Researcher: The target is the NusA-like transcription termination signal-binding factor from Candidatus Pacearchaeota.

Target sequence: MVRVIDQVLMRYLNLFGKISRVDVKDCFIFNNKIVFAVPRNKLSLAVGENGRNVRKASDLLPRKVKVIALPRDESEAKWFLLSITHPTEFKNLEITGDEMIITTTGMKNKAELMGRNKARMKELQSVVKQYFNKGLRII

Starting nanobody, numbered sequentially along its chain: EVQLVESGGGLVQAGGSLRLSCVASGITIELFVMAWYRQPPGNERDWVATIEGTTPRYADSVKGRFTVSRDNAKNTLYLQMNSLEPEDTATYYCWDMNNMIWGQGTLVTVSS

Predicted complex (target, then binder):
């Protein structure tokens, strides 16, 4: 998978790496937040004492910052996606050969996950493709 | 090592109450989004409640009956469950959303 990181996102990634002193593995936008993905064993260090690193990054960057753990493998896909979509929940994730399928709790939940003009769905599709090399549908 | 340990489950009659605890070690839960999930027999894990900072959120099925809270001094997450119904029977799990770490679960059985 070609991983062309936006020049702006690369700058965000490098800045948070300097602030946190952690090897930040990935950076993307979801729901108007900058999401940093770090190794699980480094997440407390990345956030910093009393959240100081997240607050400093949020003061310097144009969006709120979220820090999440990298998934170990595809078996953690549901929980990884939930960490990204929070505070929006979903009922289940089914994994097929070339697709992941999110099952929602109803039309209101589905609309929330999709976002206006499917913006949140498109962002989530990009993450699923990048991390798992699969498509994504929301039902 | 990071560990979440649930306790407080048991057998209770419908209409009763239980308080679940999740004690964390190796992380400071105050900094993270913490959640309770439950797994009814033969089913998948369902979301129950989440707390971020001081802001709780609840599944519709438990709203008004359950209260999530935490005691940062004890590094412990709580779930106060009132007006329990047989449909609340499940293994209850503590989850740290940011670290993606689960506890081992505590069984709650609500008899009719």
């Amino acid at each position: 998978m070609v991983r062309v990181i936006d020049q702006v996102l690369m700058r965000y990634l490098n800045l948070f790496g300097k602030i946190s002193r952690v090897d930040v593995k990935d950076c993307f936008i979801f729901n108007n937040k900058i999401v940093f993905a770090v190794p699980r064993n480094k997440l407390s260090l990345a956030v910093g004492e009393n959240g100081r690193n997240v607050r400093k990054a949020s003061d310097l960057l144009p969006r709120k910052v979220k820090v999440i753990a990298l998934p170990r493998d595809e078996s953690e896909a549901k929980w990884f996606l939930l960490s990204i979509t929070h505070p929006t929940e979903f009922k289940n994730l089914e994994i097929t050969g070339d697709e992941m399928i999110i099952t929602t709790t109803g039309m209101k939940n589905k609309a929330e996950l999709m976002g206006r003009n499917k913006a949140r769905m498109k962002e989530l599709q990009s993450v699923v493709k990048q991390y798992f090399n699969k498509g994504l549908r929301i039902i | 090592e990071v560990q979440l340990v649930e306790s407080g489950g048991g057998l209770v009659q419908a209409g009763g109450s239980l308080r679940l605890s999740c004690v964390a070690s190796g992380i400071t839960i105050e900094l993270f989004v913490m959640a309770w999930y439950r797994q009814p027999p033969g089913n998948e894990r369902d979301w129950v409640a989440t707390i971020e900072g001081t802001t709780p959120r609840y599944a519709d099925s438990v709203k008004g009956r359950f209260t999530v809270s935490r005691d940062n001094a004890k590094n412990t997450l709580y779930l106060q469950m009132n007006s329990l119904e047989p449909e609340d029977t499940a293994t209850y799990y503590c989850w740290d959303m940011n670290n993606m770490i689960w506890g081992q679960g505590t069984l709650v059985t609500v008899s009719s």

Modeller: The structures and the effects of every mutation are computed predictions, not measurements.

Researcher: I'm tempted to drop the variant with proline in place of the binder's Val33, isoleucine in place of Thr50 and leucine in place of Met100. Would I miss a better binder?

Modeller: No, predicted binding declines sharply. Val33 rests against the target's His86, Thr50 grazes it, and Met100 in CDR3 nestles among target Ala69, Glu76, Trp79 and Phe80. The variant has no reliable pose, so the cause is unclear. The starting design remains the current lead.

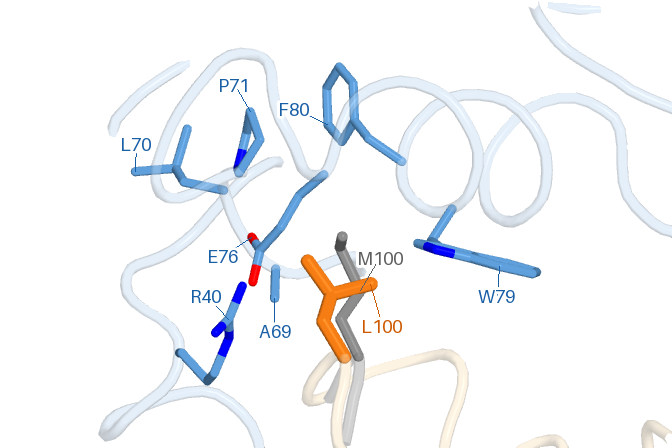
Leucine (orange) in place of Met100 (gray), overlaid on the earlier pose, with target residues including Ala69, Trp79 and Phe80 in blue. Only one of the repeated predictions is pictured each time, with dashes for its possible hydrogen bonds; the discussion ignores those that don't recur across predictions.

Researcher: Does valine in place of Ile27 improve binding, or is it a liability?

Modeller: It's a predicted liability. Either side chain in this CDR1 position only brushes target Ser44, and binder Ile101 gains packing against target Arg40, so the contacts don't explain the decline.

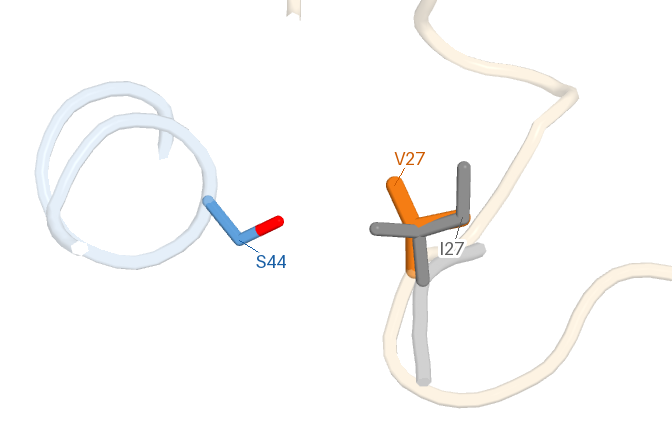
Valine in place of Ile27, beside target Ser44.

Researcher: Are alanine in place of Met97 and threonine in place of Met100 bad news?

Modeller: No, good news: predicted binding rises, making this the current lead. Alanine gives up most of Met97's packing against target Ser83 and His86, while threonine trades Met100's packing for a hydrogen bond to target Arg40. Target His86 now hydrogen-bonds to binder Tyr37 and Thr50 instead of Glu52, and the binder's Gly26 backbone bonds to target Ser44. Smaller CDR3 side chains may let the binder settle differently, though neither mutation can take sole credit.

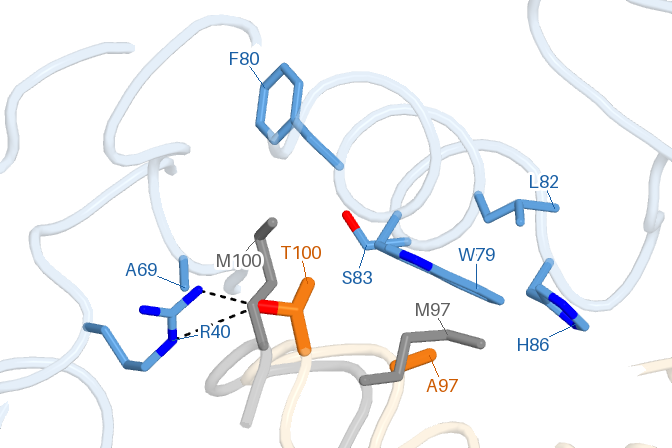
Alanine in place of Met97 and threonine in place of Met100, near target Arg40, Ser83 and His86.

Researcher: Were the binder to carry tryptophan in place of Leu31, threonine in place of Asn99 and methionine in place of Thr100, how would it fare?

Modeller: Better, by prediction, and all three join the current lead. In CDR1, Leu31 lies against target Gly51, whereas tryptophan spreads across Val47, Asn50, Gly51 and Arg55 and hydrogen-bonds to Asn50's backbone. Thr99 keeps asparagine's contacts with target Arg40 and Leu43. The restored Met100 exchanges a hydrogen bond for packing against target Arg40, Ala69, Trp79 and Phe80. Burying more surface plausibly helps, but the contributions can't be separated.

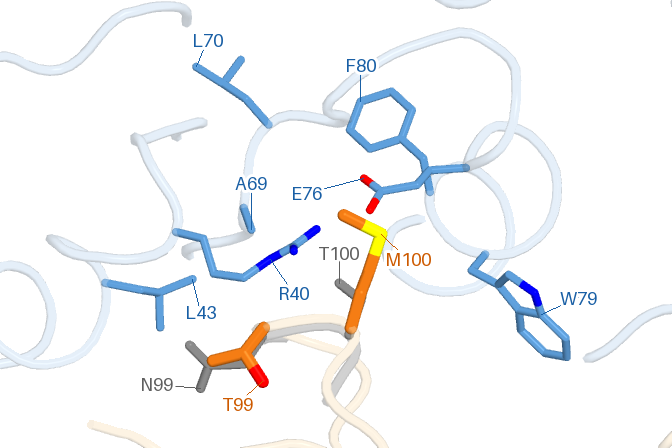
Threonine in place of Asn99 and methionine in place of Thr100, near target Arg40, Leu43 and Trp79.

Researcher: Is valine in place of Thr50, with lysine in place of Met100, an upgrade?

Modeller: No, it's a steep predicted downgrade, with no dependable pose. Valine lacks the hydroxyl that lets Thr50 in CDR2 bond to target His86, and lysine would bring positive charge to a largely hydrophobic patch beside target Arg40. Either could hurt.

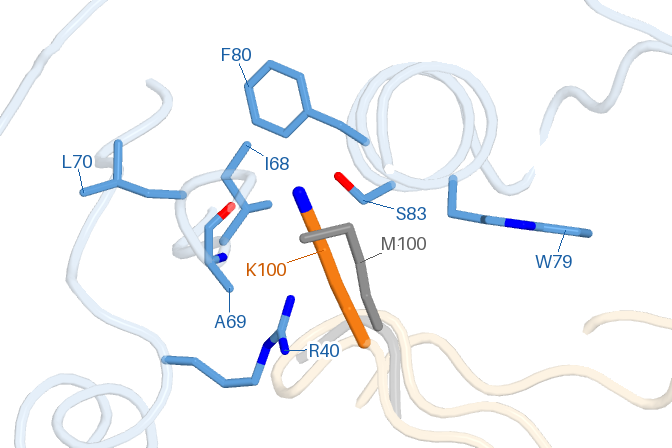
Lysine in place of Met100, overlaid on the earlier pose near target Arg40, Trp79 and Phe80.

Researcher: Would I miss anything by skipping aspartate in place of Asn98, asparagine in place of Thr99 and phenylalanine in place of Met100?

Modeller: No, skip it; expected binding falls heavily, and the pose is uncertain. Binder Asn98 hydrogen-bonds to the backbone of a target strand at Val67 and Ala69. Aspartate's side chain cannot donate a hydrogen bond, and rigid phenylalanine may fit poorly where methionine bends. Asn99 is less suspect, since earlier leads carry it.

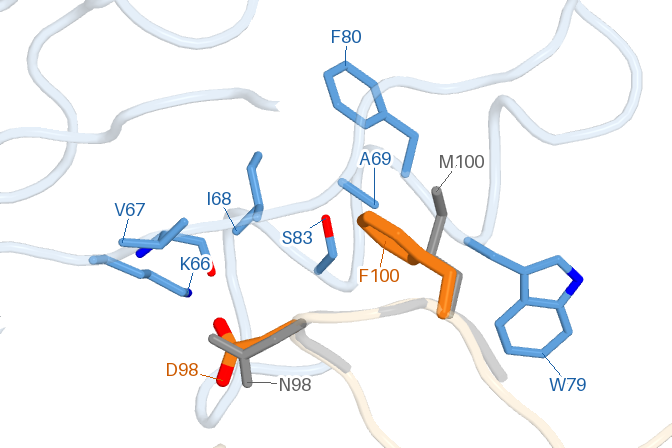
Aspartate in place of Asn98 and phenylalanine in place of Met100, overlaid on the earlier pose near target Val67, Ala69 and Phe80.

Researcher: Do tyrosine in place of Arg57 and phenylalanine in place of Asn98 help or hinder?

Modeller: Together they're a major predicted liability. No convincing complex emerges, but tyrosine cannot keep Arg57's salt bridge from CDR2 to target Glu112, and phenylalanine has no amide to offer target Val67. Both losses may matter.

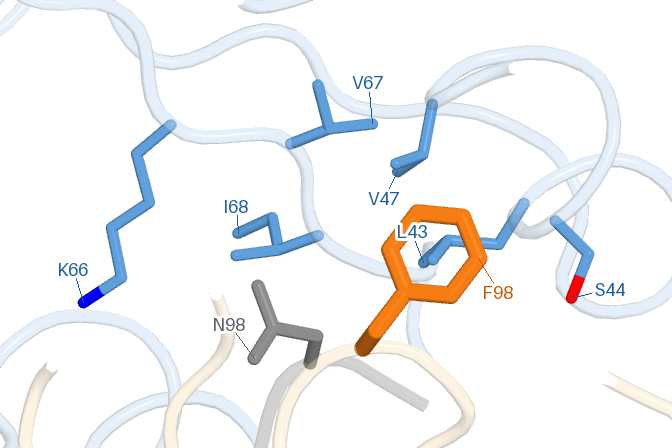
Phenylalanine in place of Asn98, overlaid on the earlier pose near target Leu43 and Val67.

Researcher: Frankly, is isoleucine in place of Met100 bad news?

Modeller: Yes, modelled binding suffers badly, leaving no trustworthy pose. This single mutation suggests that hydrophobicity alone isn't enough beside target Trp79 and Phe80. Methionine's reach and flexibility may matter, although threonine, branched like isoleucine, serves in an earlier lead with a hydrogen bond instead.

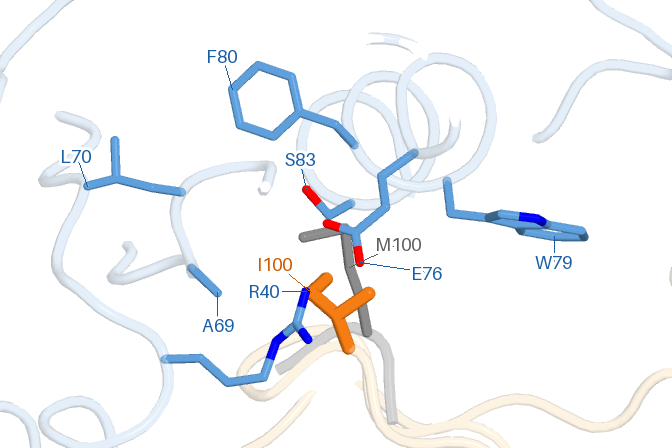
Isoleucine in place of Met100, overlaid on the earlier pose near target Ala69, Trp79 and Phe80.

Researcher: How would the binder fare with histidine in place of Gly26 and glutamine in place of Asn98?

Modeller: Far worse than the current lead, by prediction. Position 26 loses its backbone bond to target Ser44 and instead skims His86 and Glu89, suggesting a shifted binder. Glutamine still meets target Leu43 but loses the bonds to Val67 and Ala69, perhaps because it is one carbon longer.

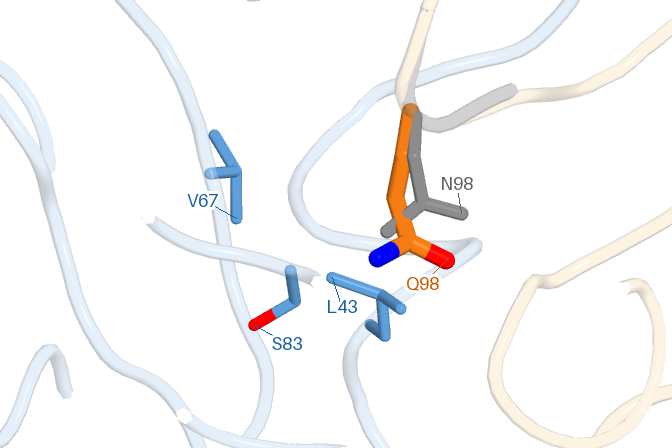
Glutamine in place of Asn98, with the earlier binder overlaid on the new pose, near target Leu43, Val67 and Ser83.

Researcher: Is glycine in place of Ile27 an upgrade?

Modeller: No, it's a large computed downgrade, without a credible pose. Ile27's faint contact with target Ser44 doesn't explain that. Since valine also does worse, isoleucine's bulk may support the shape of CDR1.

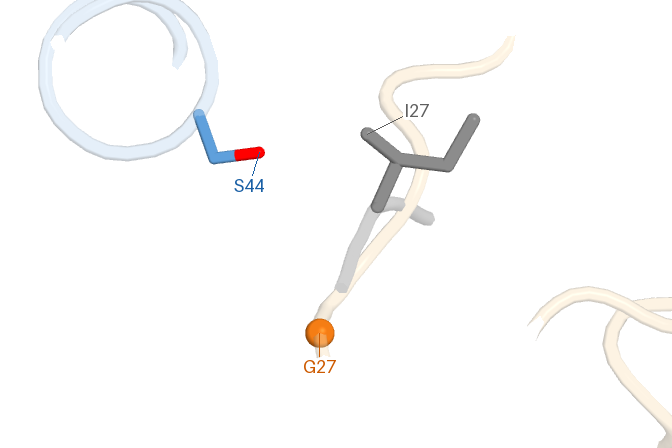
Glycine in place of Ile27, overlaid on the earlier pose beside target Ser44.

Researcher: Can I drop the variant with proline in place of Trp95, alanine in place of Asn98 and glutamine in place of Thr99?

Modeller: Yes; predicted binding plunges, and the binder can't be placed reliably. Trp95 lies against target Trp79, Leu82 and His86. Proline would remove that broad surface and might distort CDR3, while alanine deletes Asn98's amide. The blame can't be apportioned.

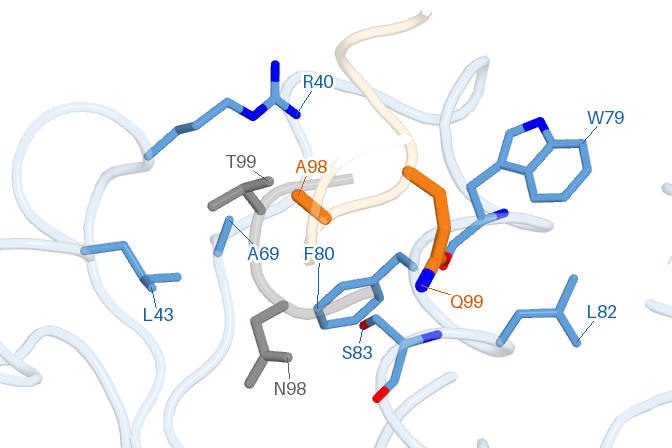
Alanine in place of Asn98 and glutamine in place of Thr99, overlaid on the earlier pose near target Arg40, Leu43 and Ala69.

Researcher: Is valine in place of Arg57, with glutamine in place of Thr99, an improvement or a liability?

Modeller: A serious predicted liability, with the pose unresolved. Valine forfeits the salt bridge to target Glu112. Thr99 bonds to target Arg40 through its backbone, which glutamine could also do, but the longer side chain might crowd target Leu43.

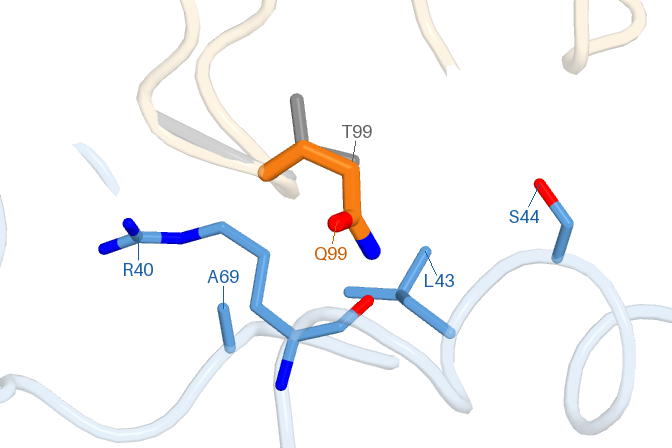
Glutamine in place of Thr99, overlaid on the earlier pose near target Arg40 and Leu43.

Researcher: Are leucine in place of Glu52, threonine in place of Ala97 and histidine in place of Thr99 bad news?

Modeller: Yes, expected binding suffers greatly, and no clear pose forms. Leucine cannot make Glu52's salt bridge to target Lys33, while the other mutations add bulk near target His86 and Leu43. Any of these could contribute.

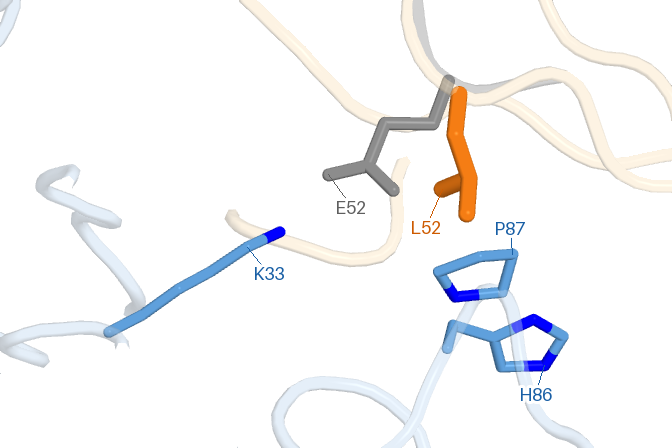
Leucine in place of Glu52, overlaid on the earlier pose near target Lys33, His86 and Pro87.

Researcher: Were the binder to carry only tyrosine in place of Glu52, how would it compare?

Modeller: It's predicted to fare much worse, with no settled pose. Glu52 pairs with target Lys33 and leans on Pro87. Tyrosine could offer packing but no negative charge, so the lost salt bridge or the ring's bulk may be responsible.

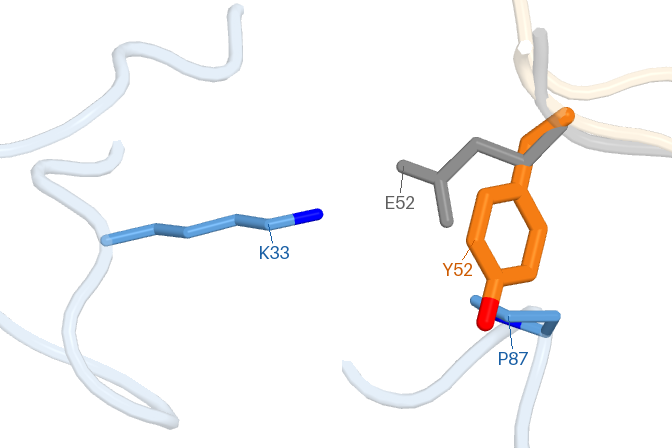
Tyrosine in place of Glu52, overlaid on the earlier pose near target Lys33 and Pro87.

Researcher: Is aspartate in place of Thr28 an upgrade?

Modeller: Yes, it's a predicted upgrade and joins the current lead. Thr28 has no consistent target contact, whereas aspartate hydrogen-bonds to the backbone of target Asn50. That may further secure CDR1 to the loop that binder Trp31 already holds.

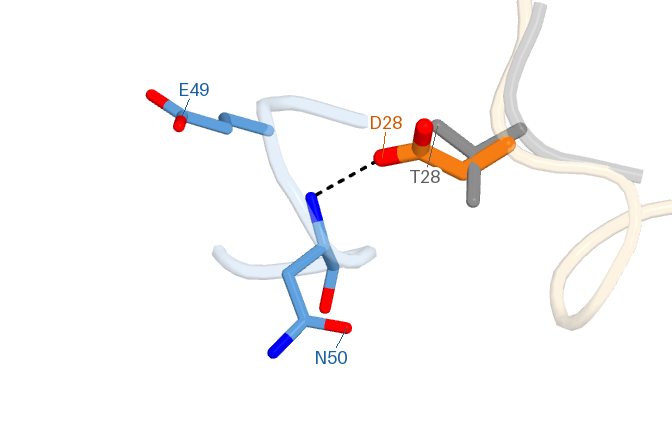
Aspartate in place of Thr28, near target Glu49 and Asn50.

Researcher: Which design is best overall?

Modeller: That one, with Asp28, Trp31, Ala97 and Thr99 as its differences from the start, which it far surpasses in predicted binding.

Its sequence: EVQLVESGGGLVQAGGSLRLSCVASGIDIEWFVMAWYRQPPGNERDWVATIEGTTPRYADSVKGRFTVSRDNAKNTLYLQMNSLEPEDTATYYCWDANTMIWGQGTLVTVSS

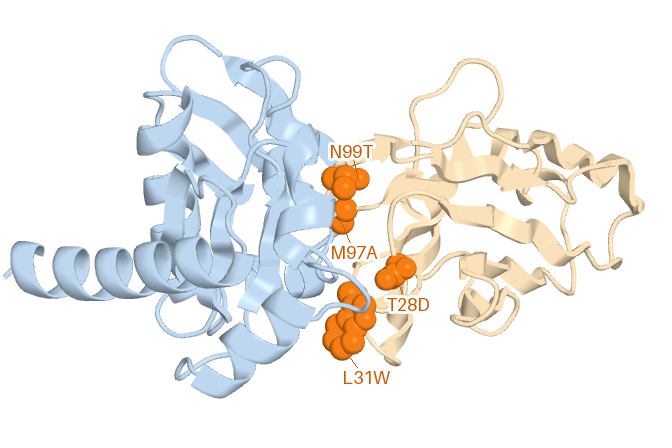
The final complex, with the target pale blue, the binder pale orange and side chains that differ from the start as orange spheres.

Researcher: What does this target want from a binder?

Modeller: In CDR3, the predictions favor Asn98's short amide against the target strand, compact Thr99 by target Leu43, small Ala97, and Trp95 and flexible Met100 around target Trp79. In CDR1, they favor a broad aromatic at 31 and a hydrogen-bond acceptor at 28 for the target's Asn50 loop. Binder Tyr37 and Thr50 supply hydroxyls to target His86, while Glu52 and Arg57 complement target Lys33 and Glu112.

They argue against shrinking Ile27, or putting isoleucine at 100 or tyrosine at 52. Replacing Thr50, Arg57, Trp95 or Asn98 also looks risky, though that evidence, like the case for Trp31, Ala97 and Thr99, comes only from combined mutations.